# Editing a nanobody against a rosid glycosyl hydrolase family protein

The target, a glycosyl hydrolase family protein from rosids, possibly one domain of it: MPILWKRTMLALLILSITPRKSDGELEQWCVADEQTPDDELQMALDWACGKGGADCSKIQVNQPCYLPNTVRDHASYAFNSYFQKFKHKGGSCYFKGAAIITELDPSHSSCQYEFHP

The starting nanobody, numbered sequentially along its chain: QVQLQESGGGLEQAGDSLRLSCAASGLTSSTVGAGWFRQAPGKEREFVAYINWDSGSTYYTNSVKGRFTISRDNAKNTVYLQMNSLKPEDTAVYYCARGTGVYLSRTPEGYDYWGQGTQVTVSS

Co-folded model of the target and the binder:
Amino acid sequence: MPILWKRTMLALLILSITPRKSDGELEQWCVADEQTPDDELQMALDWACGKGGADCSKIQVNQPCYLPNTVRDHASYAFNSYFQKFKHKGGSCYFKGAAIITELDPSHSSCQYEFHP
Amino acid sequence: QVQLQESGGGLEQAGDSLRLSCAASGLTSSTVGAGWFRQAPGKEREFVAYINWDSGSTYYTNSVKGRFTISRDNAKNTVYLQMNSLKPEDTAVYYCARGTGVYLSRTPEGYDYWGQGTQVTVSS
Repeated sequence: MPILWKRTMLALLILSITPRKSDGELEQWCVADEQTPDDELQMALDWACGKGGADCSKIQVNQPCYLPNTVRDHASYAFNSYFQKFKHKGGSCYFKGAAIITELDPSHSSCQYEFHP
Repeated sequence: QVQLQESGGGLEQAGDSLRLSCAASGLTSSTVGAGWFRQAPGKEREFVAYINWDSGSTYYTNSVKGRFTISRDNAKNTVYLQMNSLKPEDTAVYYCARGTGVYLSRTPEGYDYWGQGTQVTVSS
């Protein structure tokens, strides 16, 4: 009588149960930290859009990233715009602790967050 | 074509209250930032208070927190600054300003339109 637990099923089981490792280049975005108060977010947003040199045109009124009209959402976009522009030129996602790195694309509705390889 | 007009300035004694008004005409929907700045003789223009016209969010420079209140009246296109517990240090020309309001709201560079100013003088 043939035995039903065959050697070929073992190879398939190993493949199906092995966790898929993340390989090398992870896409990363810089977004506002959920715990940072709005006044600190506003100060960091102002720096990013001003002296920081980020392109903040998309968070202005009637632009794709204006809504939701909150400091947190505007700051998240601005932090990422700065991070993507400067990450290879000494810029970081620090913002005095007001920002965090995410591997989930934060884009929503009409608002596309930048990613620069 | 945007016009901003301040009113309500004058002479007060320390501890008194005063309400400034800033009526606007010719505004577009893209101008959601409203602020008050002041300039004392020999000093640079400094930020006082800000309100986001859409959200109603406000914030203030530290020296006026708890004493001054910025507010708006949408029907009249008017921004107010209620100034309580006035001090001689509050003596300045007060300017209202309007801009995009999303960033740079604490600096003059974030504002596109300015009023002519109204004098507030507080004696001891």

All structures and binding changes here come from a computer model's assessment of predicted interfaces, not from measurement.

## Round 1: L104I

Q: Leu104, in the nanobody's CDR3 loop, hydrogen-bonds through its backbone to the target's Asp46. What does L104I do?

A: The variant ranks worse, so the starting design remains the parent. The model cannot place it on the target with confidence. Isoleucine branches right beside the backbone, which may disturb the loop shape needed to reach Asp46.

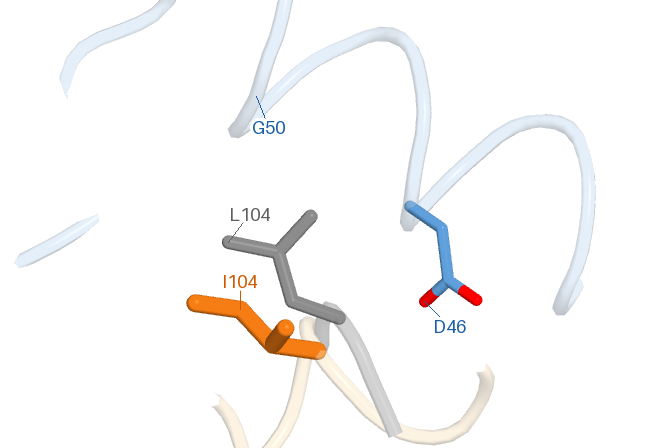
L104I beside the target's Asp46 and Gly50, with the old side chain gray, the new one orange and target residues blue. In every panel, a dashed line is a polar contact in that particular model; only those that persist from model to model count as bonds in the text.

## Round 2: G101L

Q: Gly101 in CDR3 has no steady contact with the target. How does G101L fare?

A: It is predicted to stabilize the complex and becomes the parent. Leu101 only grazes the target's Gln60, while the binder's Val32 stops packing on target Val61, and its Tyr103 on target Leu45 and Ile59. These contacts do not explain the gain; replacing a flexible glycine may steady the loop.

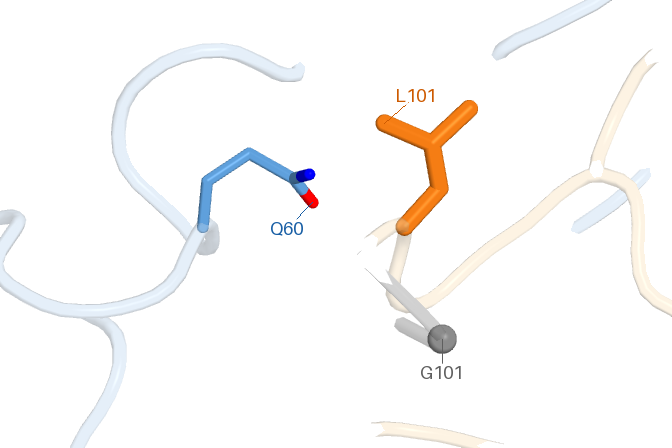
G101L near the target's Gln60.

## Round 3: S55G

Q: Ser55 in CDR2 lightly brushes the target's Asn69. What follows from S55G?

A: Computed binding goes down sharply, no reliable pose emerges, and the edit is dropped. So faint a contact hardly accounts for this. Glycine may instead loosen the CDR2 turn.

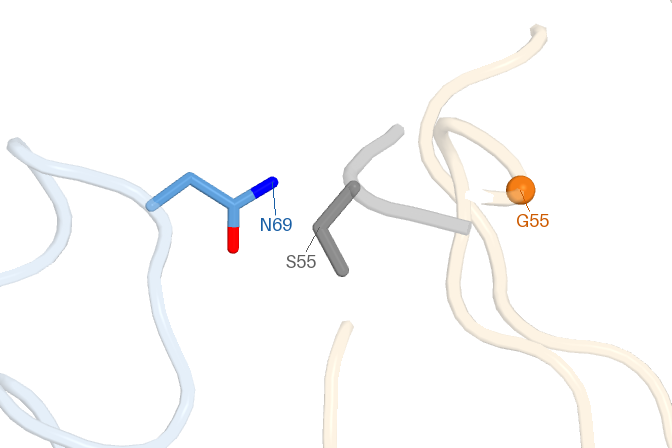
S55G laid onto the parent's pose, near the target's Asn69.

## Round 4: G33P, W53L and L104V

Q: Gly33 in CDR1 and Trp53 in CDR2 make no lasting target contact, while Leu104 has its backbone bond to the target's Asp46. How do G33P, W53L and L104V fare together?

A: The variant ranks far worse, with an uncertain pose, and the parent stays. Valine branches like the isoleucine of round 1, and proline restricts the backbone, but no single edit can be blamed.

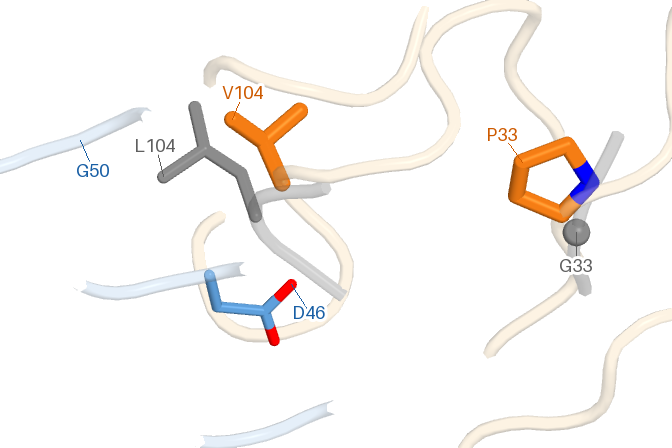
L104V and G33P, with the target's Asp46 and Gly50.

## Round 5: V102A

Q: Val102 in CDR3 packs against the target's Ile59, Tyr66 and His74, and its backbone hydrogen-bonds to target Gln42 and Gln60. What does V102A change?

A: Computed binding is about the same, and the parent keeps valine. Ala102 retains Ile59 and His74 but loses Tyr66 and the backbone bonds, while the binder's Ser57 gains packing on target Asp38. A smaller nonpolar group seems sufficient here, perhaps helped by that new contact.

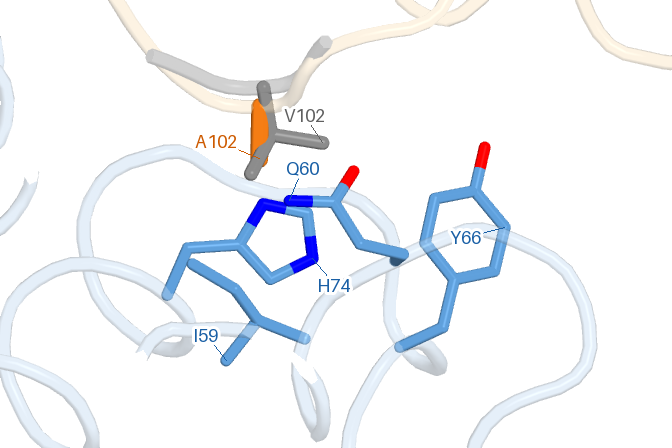
V102A among the target's Ile59, Gln60, Tyr66 and His74.

## Round 6: R106L

Q: Arg106 in CDR3 rests against the target's Met43. What is the effect of R106L?

A: By the model, this variant is much less likely to bind, and it is set aside. It has no dependable pose. Leucine would seem a reasonable partner for methionine, so simple contact chemistry does not explain the result.

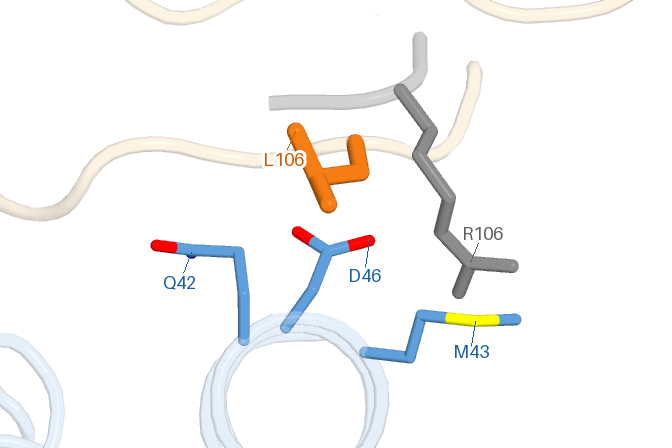
R106L beside the target's Gln42, Met43 and Asp46.

## Round 7: V32Y, N52H and V102I

Q: Val32 in CDR1 grazes the target's Val61, and Asn52 in CDR2 grazes target Asn69. The binder's Val102 sits against target Ile59, Tyr66 and His74, with backbone bonds to Gln42 and Gln60. What do V32Y, N52H and V102I do together?

A: The variant is expected to be a weaker binder, so none is kept. The model finds no convincing placement. Each edit adds bulk, making crowding plausible, though their effects cannot be separated.

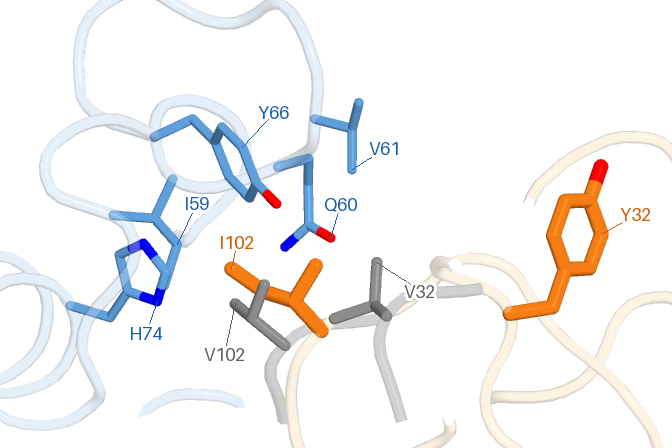
V102I and V32Y, with the target's Ile59, Gln60, Val61, Tyr66 and His74.

## Round 8: Y59R

Q: The binder's Tyr59, in CDR2, lies against the target's Asp39 and Gln42. How does Y59R compare?

A: It ranks worse, and tyrosine stays. Arg59 packs on and hydrogen-bonds to Gln42 but loses Asp39, forming no salt bridge despite their opposite charges. The binder's Ser105 stops packing on Gln42, while its Tyr103 regains target Leu45. Tyrosine's ring may fit this helix surface better than a flexible chain.

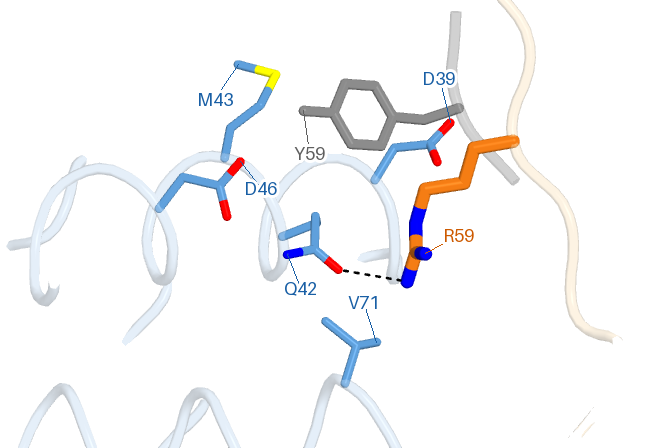
Y59R near the target's Asp39, Gln42, Met43, Asp46 and Val71.

## Round 9: V32L

Q: The binder's Val32 makes only glancing contact with the target's Val61. What happens with V32L alone?

A: Computed binding goes down, and the parent is unchanged. Leu32 packs against both Val61 and Tyr66 of the target, so the added contact does not explain the outcome. The larger side chain may fit poorly among the binder's own loops.

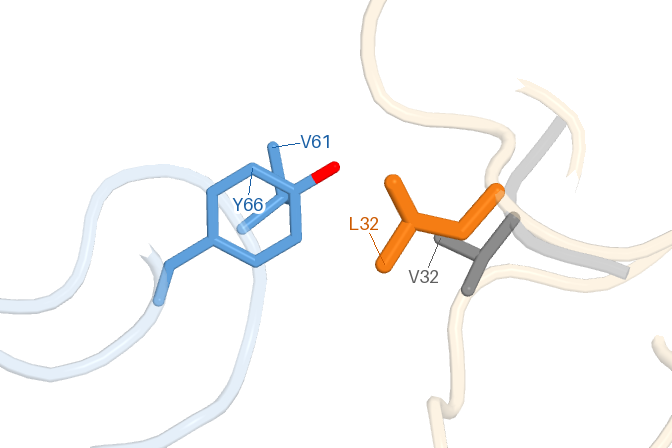
V32L beside the target's Val61 and Tyr66.

## Round 10: V32L, Y59W and L104D

Q: The binder's Val32 brushes target Val61, its Tyr59 covers target Asp39 and Gln42, and its Leu104 backbone bonds to target Asp46. What comes of combining V32L, Y59W and L104D?

A: The combination is predicted to destabilize the complex greatly and is discarded. Its pose is unresolved. V32L already ranks worse alone, and Asp104 may be repelled by Asp46, but each edit's share is unknown.

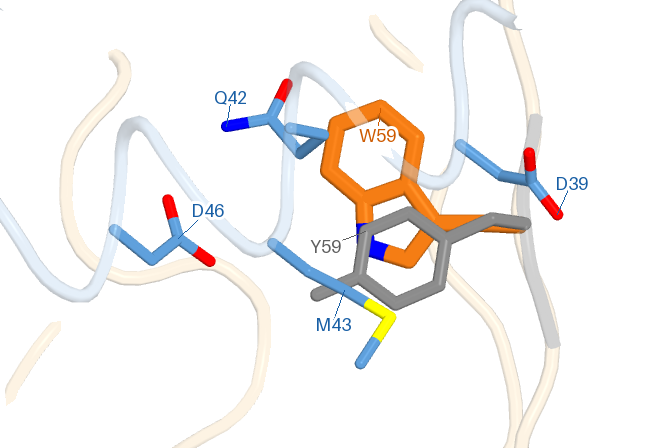
Y59W laid onto the parent's pose, near the target's Asp39, Gln42, Met43 and Asp46.

## Round 11: S105Y

Q: Ser105 in CDR3 packs on the target's Gln42 and hydrogen-bonds to target Asp46 through both backbone and side chain. How does S105Y fare?

A: It is less likely to bind, by the model, so serine stays. Tyr105 still meets Gln42 but loses the bonds to Asp46. The binder's Tyr59 loses Gln42, while its Tyr103 regains target Leu45. Tyrosine's hydroxyl probably sits too far out to replace serine's.

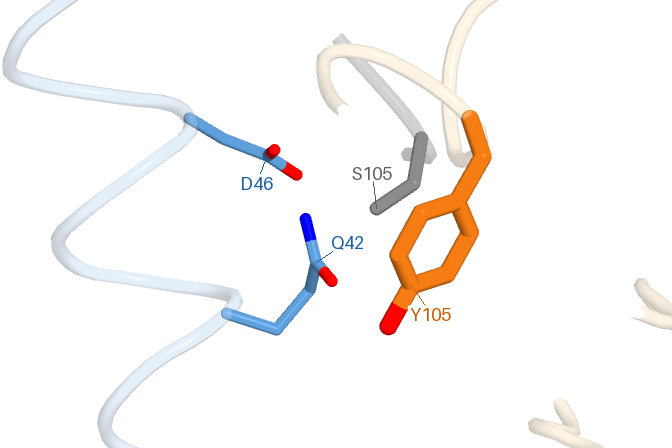
S105Y beside the target's Gln42 and Asp46.

## Round 12: T31P

Q: Thr31 in CDR1 has no regular contact with the target. What does T31P do?

A: The two designs rank about equally, and the parent is retained. Pro31 also stays clear of the target, though the binder's Val32 now packs on target Tyr66. This position appears to tolerate a stiffer backbone without benefiting from it.

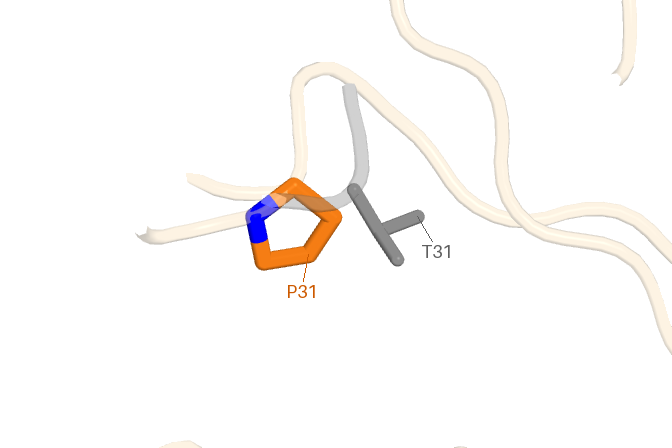
T31P, with no target residue close enough to draw.

## Round 13: T31I, G33R and W53L

Q: Thr31 and Gly33 in CDR1 and Trp53 in CDR2 all lack steady target contacts. What is the result of T31I, G33R and W53L together?

A: The variant is expected to be a stronger binder, and all these edits pass into the new parent. None of the new residues steadily touches the target, and a salt bridge from the binder's Lys65 to target Asp39 disappears. The effect may be indirect, through loop shape, and no one edit can take the credit.

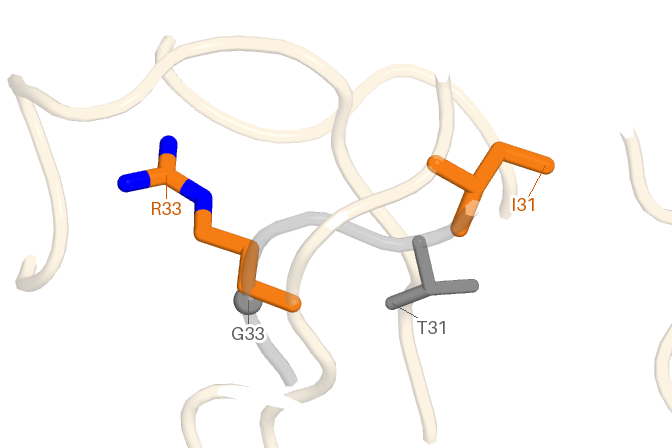
T31I and G33R, with no target residue near enough to show.

## Round 14: R106I

Q: The binder's Arg106 still packs on the target's Met43. How does R106I fare?

A: Computed binding goes up by a large margin, making this the parent. Ile106 also packs on Met43, and a compact nonpolar side chain may suit methionine better than a long charged one. Hydrophobicity alone cannot be the reason, given leucine in round 6. Isoleucine's shape may matter, or the edits inherited from round 13.

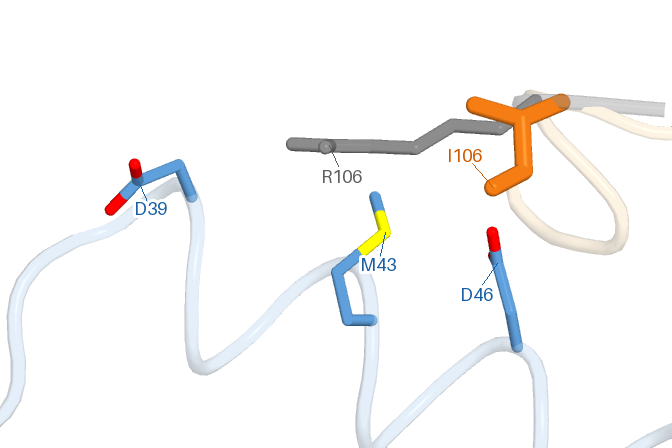
R106I beside the target's Asp39, Met43 and Asp46.

## Round 15: S105G

Q: In this parent, Ser105 keeps its packing on target Gln42 and its backbone and side-chain bonds to target Asp46. What does S105G do?

A: It ranks far worse and is not kept. Gly105 holds only the backbone bond to Asp46. The binder's Ile106 loses target Met43, although its Tyr50 gains packing on Gln42. Serine's hydroxyl likely both grips Asp46 and helps position the next residue.

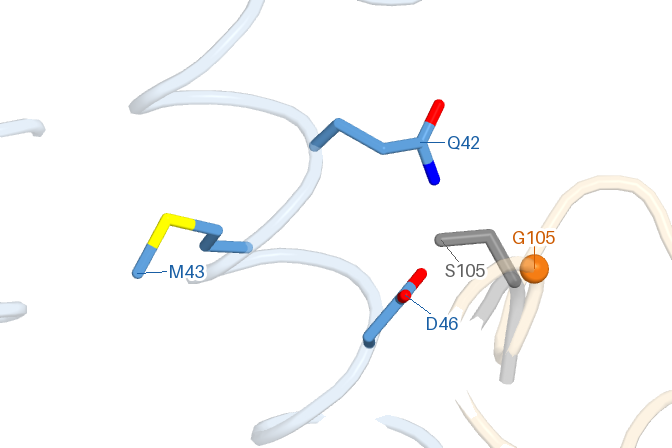
S105G near the target's Gln42, Met43 and Asp46.

## Round 16: Y103T

Q: Tyr103 in CDR3 now packs against the target's Leu45, Cys49 and Cys56. What follows from Y103T?

A: The edit is predicted to destabilize the complex severely, so tyrosine remains. Thr103 keeps Leu45 and Cys49 and hydrogen-bonds to target Gln60, but no longer reaches Cys56. The binder's Thr100 loses its backbone bond to Gln60, while its Val32 and Val102 gain packing on target Val61 and Gln60, respectively. These gains apparently cannot replace a large ring covering a nonpolar patch.

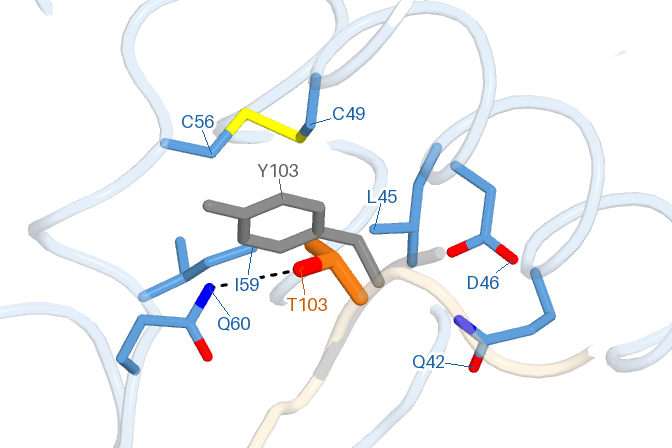
Y103T among the target's Gln42, Leu45, Asp46, Cys49, Cys56, Ile59 and Gln60.

## Round 17: Y50T

Q: The binder's Tyr50, in CDR2, just skims the target's Gln42 and Met43. What is the effect of Y50T?

A: The variant is expected to be a much weaker binder, and the parent stands. Thr50 has no steady target contact, though the binder's Arg33 gains a hydrogen bond to Gln42. The lost contacts seem too faint to explain this; the ring may support neighboring binder loops.

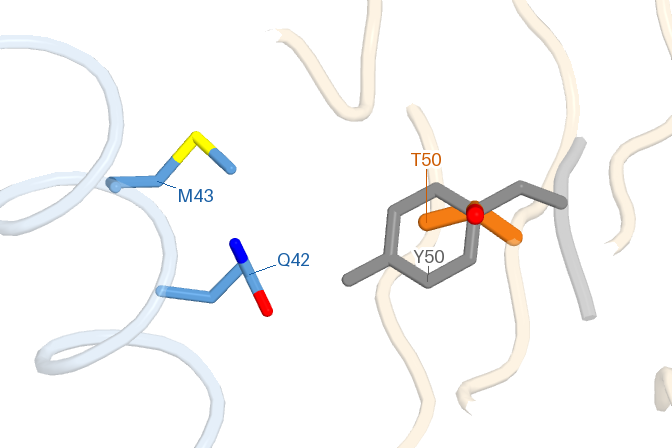
Y50T near the target's Gln42 and Met43.

## Round 18: S105F

Q: The binder's Ser105 lies against target Gln42 and bonds to target Asp46 through its hydroxyl and backbone. How does S105F compare?

A: Computed binding falls steeply, and the edit is dropped. Phe105 packs on Gln42 and Asp46 and keeps the backbone bond, but the binder's Val102 loses its backbone bond to Gln42. Like tyrosine and glycine, phenylalanine makes no side-chain bond to Asp46, the likeliest shared cause.

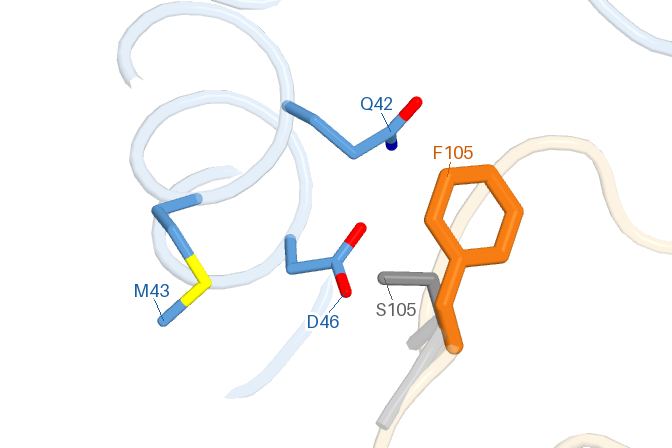
S105F beside the target's Gln42, Met43 and Asp46.

## The best design

The round 14 design is the overall best, carrying T31I, G33R, W53L, G101L and R106I. It ranks far better than the start, and its interface is predicted with confidence.

Its sequence: QVQLQESGGGLEQAGDSLRLSCAASGLTSSIVRAGWFRQAPGKEREFVAYINLDSGSTYYTNSVKGRFTISRDNAKNTVYLQMNSLKPEDTAVYYCARGTLVYLSITPEGYDYWGQGTQVTVSS

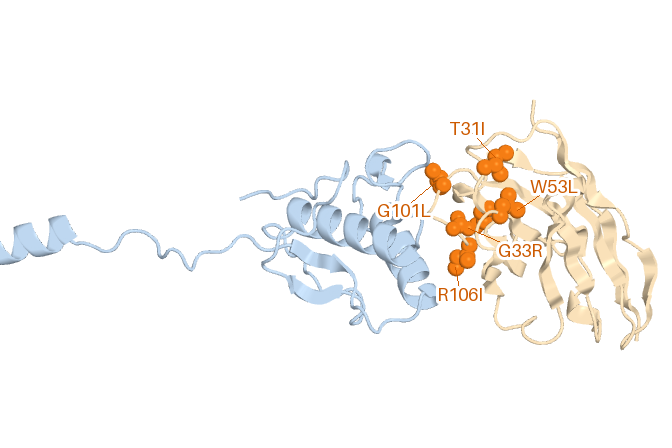
The final complex, with the target pale blue, the binder pale orange and side chains that differ from the start as orange spheres.

## What this target wants

The predictions favor a CDR3 that lies along the target's helix bearing Gln42, Met43, Leu45, Asp46 and Cys49. Binder position 103 appears to need a large ring over target Leu45, Cys49 and Cys56. Position 105 favors serine, whose hydroxyl bonds to target Asp46. Position 106 does best with isoleucine against target Met43, although leucine fares badly in an earlier parent.

At binder position 102, a small nonpolar side chain, valine or alanine, suits target Ile59 and His74. Leucine is favored at 101 and 104. Backbone hydrogen bonds also carry the interface, from binder Thr100 and Val102 to target Gln60, from Val102 to target Gln42, and from Leu104 and Ser105 to target Asp46.

In CDR2, Tyr59 covers target Asp39 and Met43, and Asp54 hydrogen-bonds to target Asn69. The predictions also favor keeping the binder's Tyr50 and Ser55 despite their faint contacts, and adopting Ile31, Arg33 and Leu53 as a group.

The model disfavors shrinking the binder's Tyr50 or Tyr103, enlarging Val32, placing arginine at 59, branching near the backbone at 104, glycine at 55 or 105, and an aromatic ring at 105. Extra contacts alone are a poor guide to predicted binding against this target.